Student: The target is Blc, a bacterial outer membrane lipoprotein. The site is a largely hydrophobic surface made mostly of helices and loops, and the binder is a nanobody.

Target sequence: MAQADYLPHQTVEGEQPLPPVAQLDVERYLGTWNQLAAIPQIFTLQCARNVQAQYGLIDATAISVINTCQTWLRRTSRIEGFALVLDTETNAQLRVEFPSVPFSAGEEVNYVVTYIDEDYTWALVGDPERSSGFVLARDKHFSREQWQEVRQIVEARGYNSWRFWTTPTTGGKPVSLPLSIF

Starting binder: EVQLVESGGGLVQPGGSLRLSCAASGRTSDILAMAWFRQAPGQEREFVAGILVRRGIPLYADSVRGRFTNSRDNSKNTLYLQMNSLRAEDTAVYYCAAVTTLGFGSVTNPNQFDYWGQGTLVTVSS

Predicted structure:
Amino acid sequence: MAQADYLPHQTVEGEQPLPPVAQLDVERYLGTWNQLAAIPQIFTLQCARNVQAQYGLIDATAISVINTCQTWLRRTSRIEGFALVLDTETNAQLRVEFPSVPFSAGEEVNYVVTYIDEDYTWALVGDPERSSGFVLARDKHFSREQWQEVRQIVEARGYNSWRFWTTPTTGGKPVSLPLSIF
Amino acid sequence: EVQLVESGGGLVQPGGSLRLSCAASGRTSDILAMAWFRQAPGQEREFVAGILVRRGIPLYADSVRGRFTNSRDNSKNTLYLQMNSLRAEDTAVYYCAAVTTLGFGSVTNPNQFDYWGQGTLVTVSS
């Protein structure tokens, strides 16, 4: 049997920075979002399920951020921060910082809303270099068709969908699955 | 408080296979993730493969996906890297790493890892 030294359908993750949506309506973006899939990050390794973000308005260019999850010890982990709108043309390129985490400080964009549907029911967010990525939704679940759409959009934005894994969510998927299976 | 010891490196011809091992000892219950990184001369350390310990999810760099398989023996606290279809560009020192401290950053970023082994050299003959 010949060895598979090449994966012919493998895509090179984006050569261009992750593009923002043309315009983000900040007020419509506020409120609670459930993370239904993500590229794993160190901070979320403590999280067993129910990863959420809560966004509130501080002023015209600043957003409060509260991230929560349920840990493996069945406790709520909570961290507070803020997001600065750095690109007022789109409002979709932001700098998120958490004061309790020193290496989160800086001036560069690290939060790019690269997709959001017309009704603001789900979004794809990442950073310009695609070292992170996560799928946010108002609901705690997607239909099969929605998962296929999410995978297609993740791939259209230059990500390899194998890097995204579903986030266990009460009322949604109970286990982590790779996005590439949809 | 975590100690990591790699083994299994060596000289191999292109197309060959090697299996690397990383034995973890100490406070291994605190480990959130383990990973293999590699460093060729004049290059920065690059992510090769990782595993999210609690979920058992394996992660791979695009350059090794399909050729390398990452696995962990929980009873021995040992991480394995099965490397098949080796190429000259796989020549590097391979390091095992573990993270126990929460932080914001990618599991593919070497700066996020608290503990490192001494490295094991893999040479794929040209």

How do they meet?

Tutor: All structures and outcomes here are computed, so experiments could tell a different story. Numbering is sequential along each chain, with no antibody scheme. The binder's CDR3 gathers around target I42 and F43, forming backbone hydrogen bonds with both, while CDR2 rests against target P40, L45, W72 and W165. Each mutant is built from and compared with the incumbent, the best design so far.

Student: Should I prioritize T101M/G103S when choosing binders to make?

Tutor: No, predicted binding falls sharply. In CDR3, T101 only grazes target I42, while G103 hydrogen-bonds to target F43, backbone to backbone. The mutant has no reliable pose, so the cause is unclear, though the added bulk may crowd the loop.

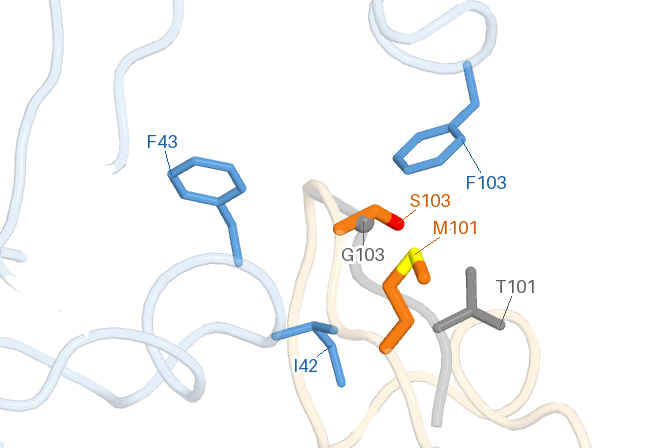
T101M/G103S overlaid on the incumbent's pose near target I42, F43 and F103, with old side chains gray, new ones orange and target residues blue. Throughout, dashed lines are the polar contacts of just the one model drawn; only those that persist from model to model count as bonds in the text.

Student: Does R54K/F104I weaken the interaction?

Tutor: Yes, the modelled interaction weakens. Binder R54 in CDR2 lies against target W72, and binder F104 in CDR3 nestles among target F43, I79, F98, V101 and F103. The new contacts are uncertain. Isoleucine may fill that hydrophobic patch less well than a ring, but the lysine could also be responsible.

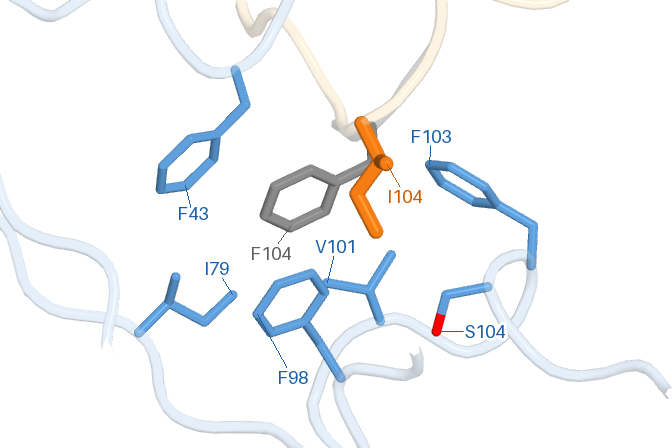
F104I overlaid on the incumbent's pose among target F43, I79, F98, V101 and F103.

Student: Quick sanity check on R55K/G103R: gain, loss, or wash?

Tutor: A large predicted gain, making this the incumbent. Binder R55 in CDR2 hydrogen-bonds to target S176 and the backbone of C47 and A48, and touches W72 and P168. Lysine keeps the C47 bond and lies against target L45 and W72. Binder R103 retains the backbone bond to target F43 and adds packing on I42, which glycine has no side chain to provide. The pose also shifts, and neither substitution can take sole credit.

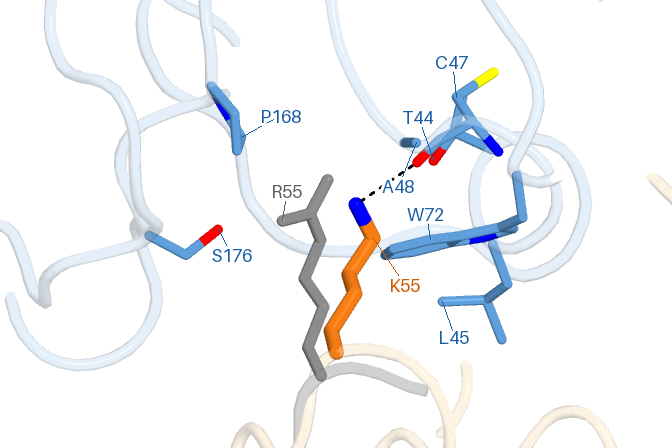
R55K beside target L45, C47, A48, W72, P168 and S176.

Student: Does R103V/Q112L sacrifice binding strength?

Tutor: No, predicted strength improves, and both substitutions carry forward. Binder V103 keeps arginine's contacts with target I42 and F43 and adds target P102 and F103. Binder L112, also in CDR3, keeps target I42 and reaches target F103 too. Nonpolar side chains plausibly suit this greasy patch. Meanwhile, binder F104 trades packing on target F43 and V101 for a backbone bond to target P102, and binder I57 loses target S176.

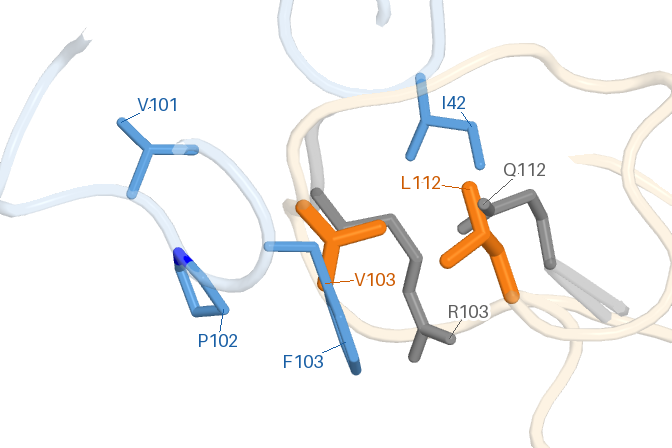
R103V/Q112L beside target I42, V101, P102 and F103.

Student: Evaluate G105S/L112F against the incumbent.

Tutor: It is expected to underperform badly. Binder G105 makes a backbone bond to target I42, and binder L112 touches target I42 and F103. No dependable pose emerges for the mutant. Serine may disfavor a backbone shape that glycine allows, or phenylalanine may be too large.

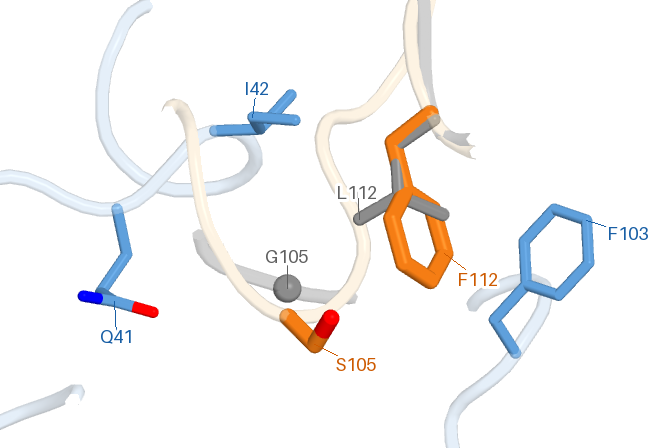
G105S/L112F overlaid on the incumbent's pose near target Q41, I42 and F103.

Student: Should L102A/S106P be a priority?

Tutor: No, predicted binding drops steeply. In CDR3, L102 sits against target F43 and Q46, while S106 skims target Q41, I42 and S131. The mutant cannot be placed with confidence. Alanine removes most of a hydrophobic side chain and proline restricts the backbone, so either could unsettle the loop.

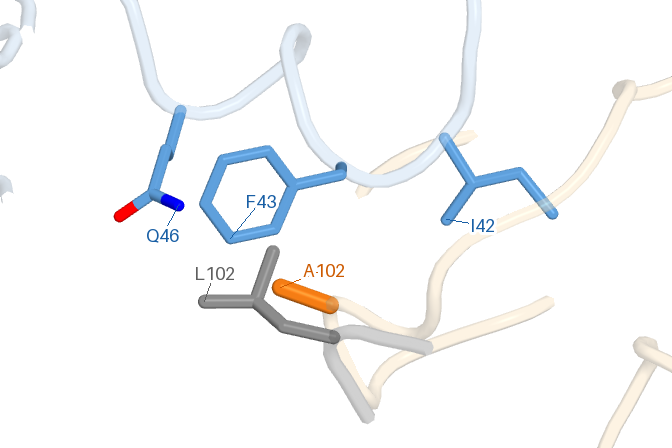
L102A beside target I42, F43 and Q46.

Student: Does I57Y/P58W weaken the binder's hold?

Tutor: Yes, severely, according to the prediction. Binder I57 and P58 in CDR2 both rest on target W165. Where their replacements sit is unresolved, but two large rings may not fit where compact side chains meet the tryptophan.

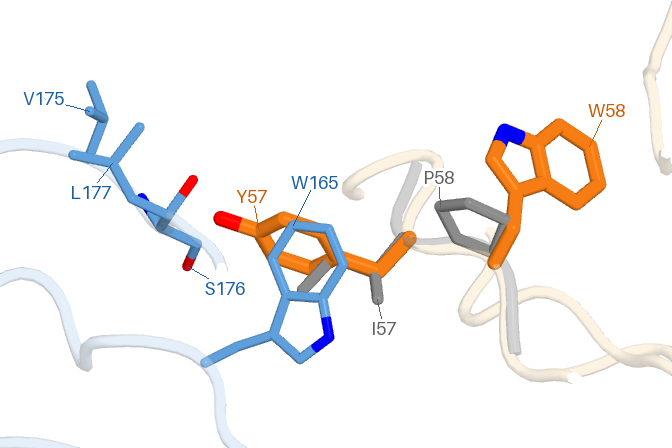
I57Y/P58W overlaid on the incumbent's pose near target W165, V175, S176 and L177.

Student: Is V103F/F104W a gain, a loss, or a wash?

Tutor: A large predicted loss. Binder V103 packs against target I42, P102 and F103, and binder F104 against target F98, F103 and S104. Each also makes a backbone bond. With both enlarged there is no trustworthy pose, perhaps because the loop no longer gets close enough to form those bonds.

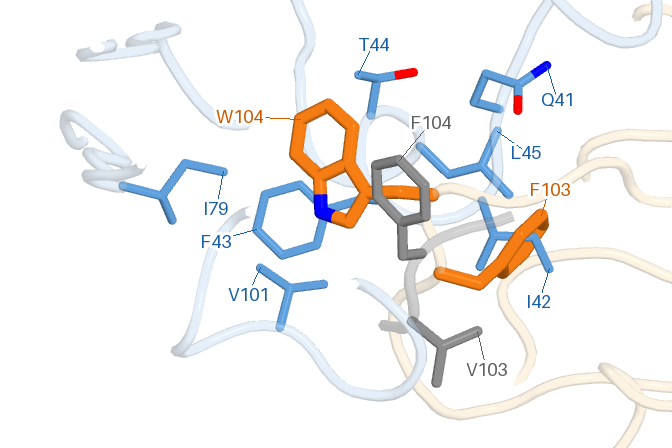
V103F/F104W overlaid on the incumbent's pose near target I42, F43, L45, I79 and V101.

Student: Does V103N/F104L cost any strength?

Tutor: Yes, a great deal of predicted strength. The same contacts are at stake, and the new arrangement is again uncertain. Asparagine brings a polar amide to a hydrophobic patch, and leucine lacks phenylalanine's broad, flat face. Either might explain the loss.

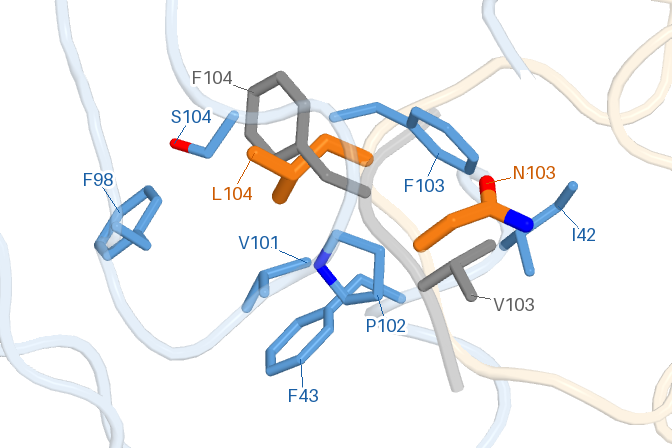
V103N/F104L beside target I42, F43, F98, P102 and F103.

Student: How does L32S/S106Y compare with the incumbent?

Tutor: It is predicted to fall far short. Binder L32 in CDR1 now only brushes target L45, and binder S106 has just glancing contact with target Q41, I42 and S131. Those light contacts explain little, and the mutant has no clear pose. Tyrosine may lack room, or the leucine may help support the binder's loops.

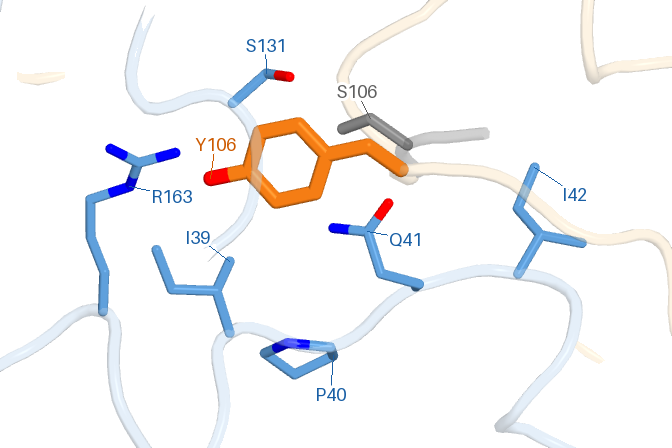
S106Y overlaid on the incumbent's pose near target Q41, I42, S131 and R163.

Student: Should I put I57L/L102Y high on my list?

Tutor: No, computed binding is much poorer. Binder I57 meets target W165, and binder L102 meets target F43 and Q46. The mutant's contacts cannot be assigned reliably. Both replacements retain hydrophobic surface, so shape may be the issue: different branching at one position, a bulky ring at the other.

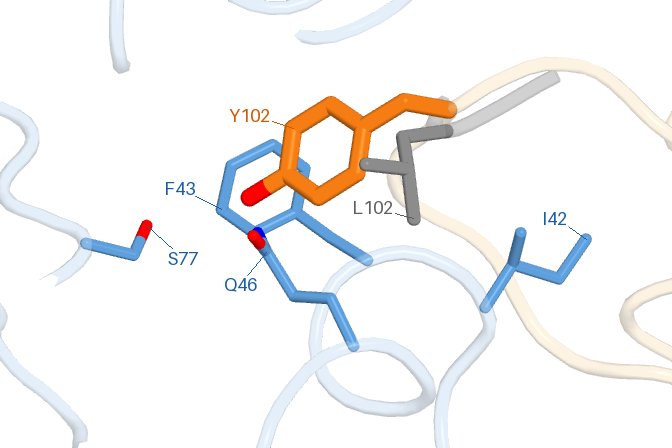
L102Y overlaid on the incumbent's pose near target I42, F43, Q46 and S77.

Student: Does R54N/L102N loosen the interaction?

Tutor: Yes, the predicted interaction is far weaker. Binder R54 lies on target W72, and binder L102 on target F43 and Q46. No convincing pose remains. Short, polar asparagine probably replaces neither arginine's reach across an aromatic ring nor leucine's nonpolar surface, though their effects cannot be separated.

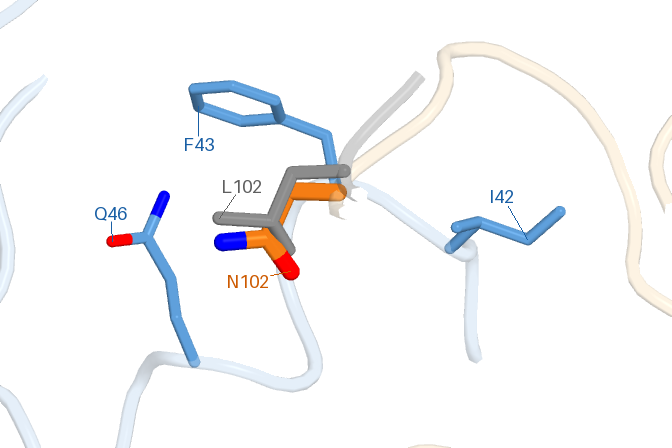
L102N overlaid on the incumbent's pose near target I42, F43 and Q46.

Student: Quick check on L102P/V103Y: gain, loss, or wash?

Tutor: A heavy loss in the prediction. Together, binder L102 and V103 cover target I42, F43, Q46, P102 and F103, but the mutant's placement is unclear. Proline could distort the loop beside its backbone bond to target F43, and tyrosine could overfill valine's space.

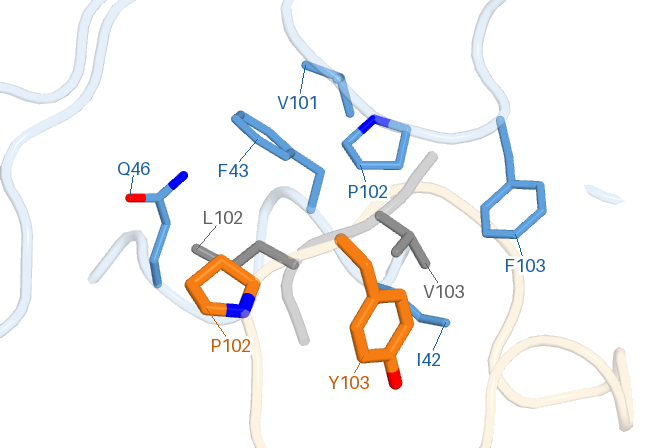
L102P/V103Y overlaid on the incumbent's pose near target I42, F43, Q46, P102 and F103.

Student: Does K55S/V99I sacrifice strength?

Tutor: No, modelled strength improves, and this becomes the incumbent. Binder S55 gives up lysine's bond to the target C47 backbone but still touches target W72. In CDR3, I99 meets target I42 as valine does, with an extra carbon that may improve the fit. Binder I57 regains target S176, and binder V107 picks up target Q41 and L45. The pair may let the surfaces settle closer together.

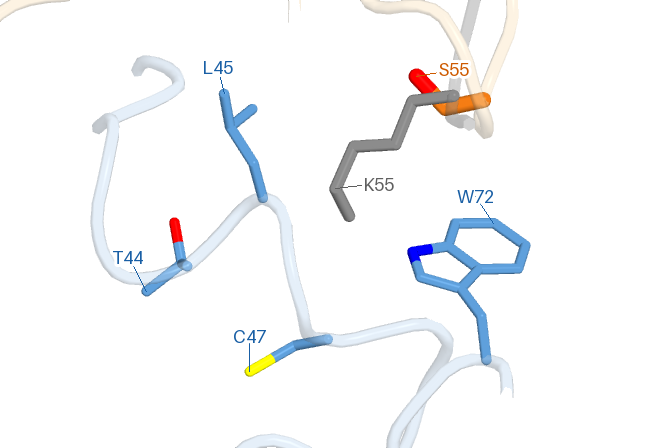
K55S beside target T44, L45, C47 and W72.

Student: Evaluate S55R/I99V against that incumbent.

Tutor: It is expected to do far worse. Binder S55 touches target W72 and binder I99 touches target I42, and restoring the starting residues leaves no reliable pose. This mutant differs from the previous incumbent only by arginine instead of lysine at binder position 55. That suggests arginine fits poorly alongside the altered CDR3, despite its hydrogen bonds in the starting design.

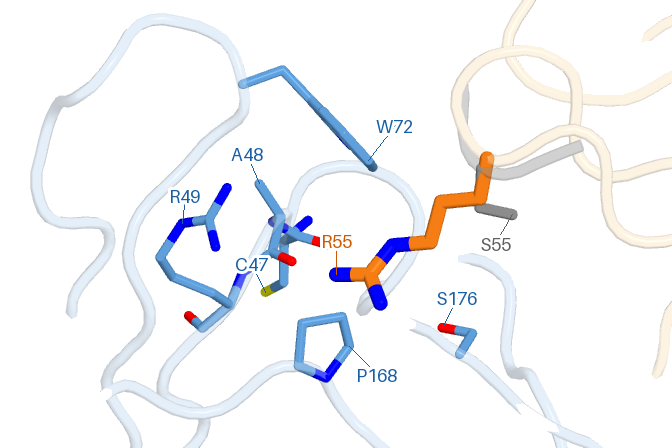
S55R overlaid on the incumbent's pose near target C47, A48, W72, P168 and S176.

Student: Should I prioritize I57M/L102S?

Tutor: No, predicted binding falls. Binder M57 keeps isoleucine's contact with target W165 and exchanges target S176 for P40. Where leucine presses against target F43 and Q46, binder S102 only grazes them and target I42 and P102. Binder V107 also loses target Q41. Reduced hydrophobic packing is a plausible cause, although the methionine may contribute.

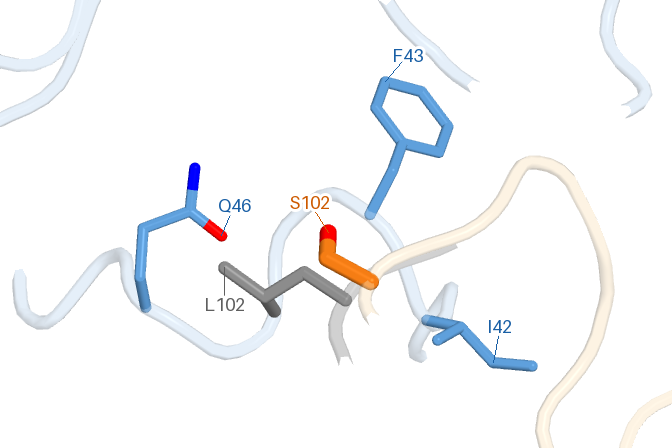
L102S beside target I42, F43 and Q46.

Student: Does R54D/N111I weaken the interaction?

Tutor: Yes, the modelled interaction weakens greatly. Binder R54 rests on target W72, while N111 in CDR3 has no consistent target contact. The mutant's pose is unresolved. A short, negative aspartate should suit a tryptophan face less well than arginine does, and isoleucine might change the loop's shape.

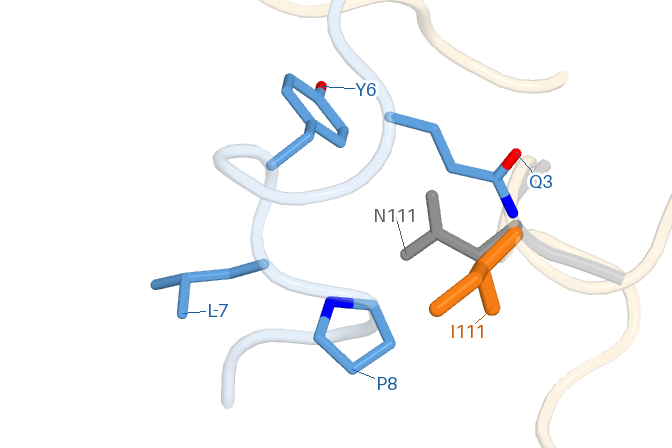
N111I overlaid on the incumbent's pose near target Q3, Y6, L7 and P8.

Student: Which design comes out best overall?

Tutor: The one carrying R55S/V99I/G103V/Q112L relative to the start. It is predicted to bind far better than the starting design, and its interface is modelled with confidence.

Final binder: EVQLVESGGGLVQPGGSLRLSCAASGRTSDILAMAWFRQAPGQEREFVAGILVRSGIPLYADSVRGRFTNSRDNSKNTLYLQMNSLRAEDTAVYYCAAITTLVFGSVTNPNLFDYWGQGTLVTVSS

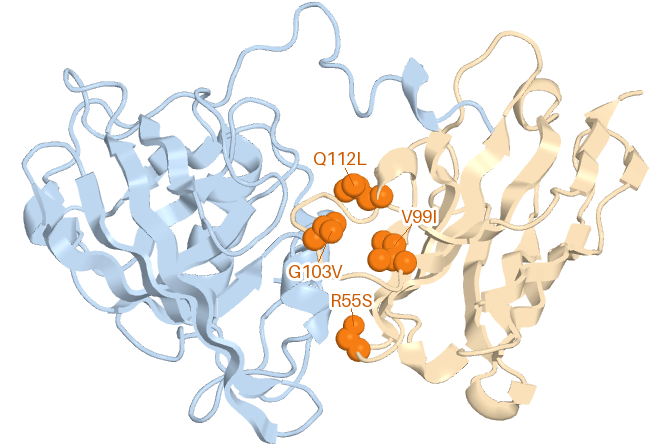
The whole final complex, with the target pale blue, the binder pale orange and side chains that differ from the start as orange spheres.

Student: So what does this target want from a binder?

Tutor: The predictions favor branched hydrophobic side chains around target I42, supplied by binder I99, V103, V107 and L112, with backbone bonds from binder V103 and G105 to target F43 and I42. They favor keeping binder L102 against target F43 and Q46, and the ring of binder F104 among target F43, F98 and V101. In CDR2, they favor R54 and a small S55 beside target W72, and compact I57 and P58 on target W165.

They disfavor restoring arginine at binder position 55. Mutants also fare worse when they put new aromatic rings at binder positions 57, 58, 102, 103, 106 or 112, bring proline into CDR3, or replace R54, L102, F104 or G105. Because the substitutions come in pairs, these warnings apply most firmly to the combinations tried.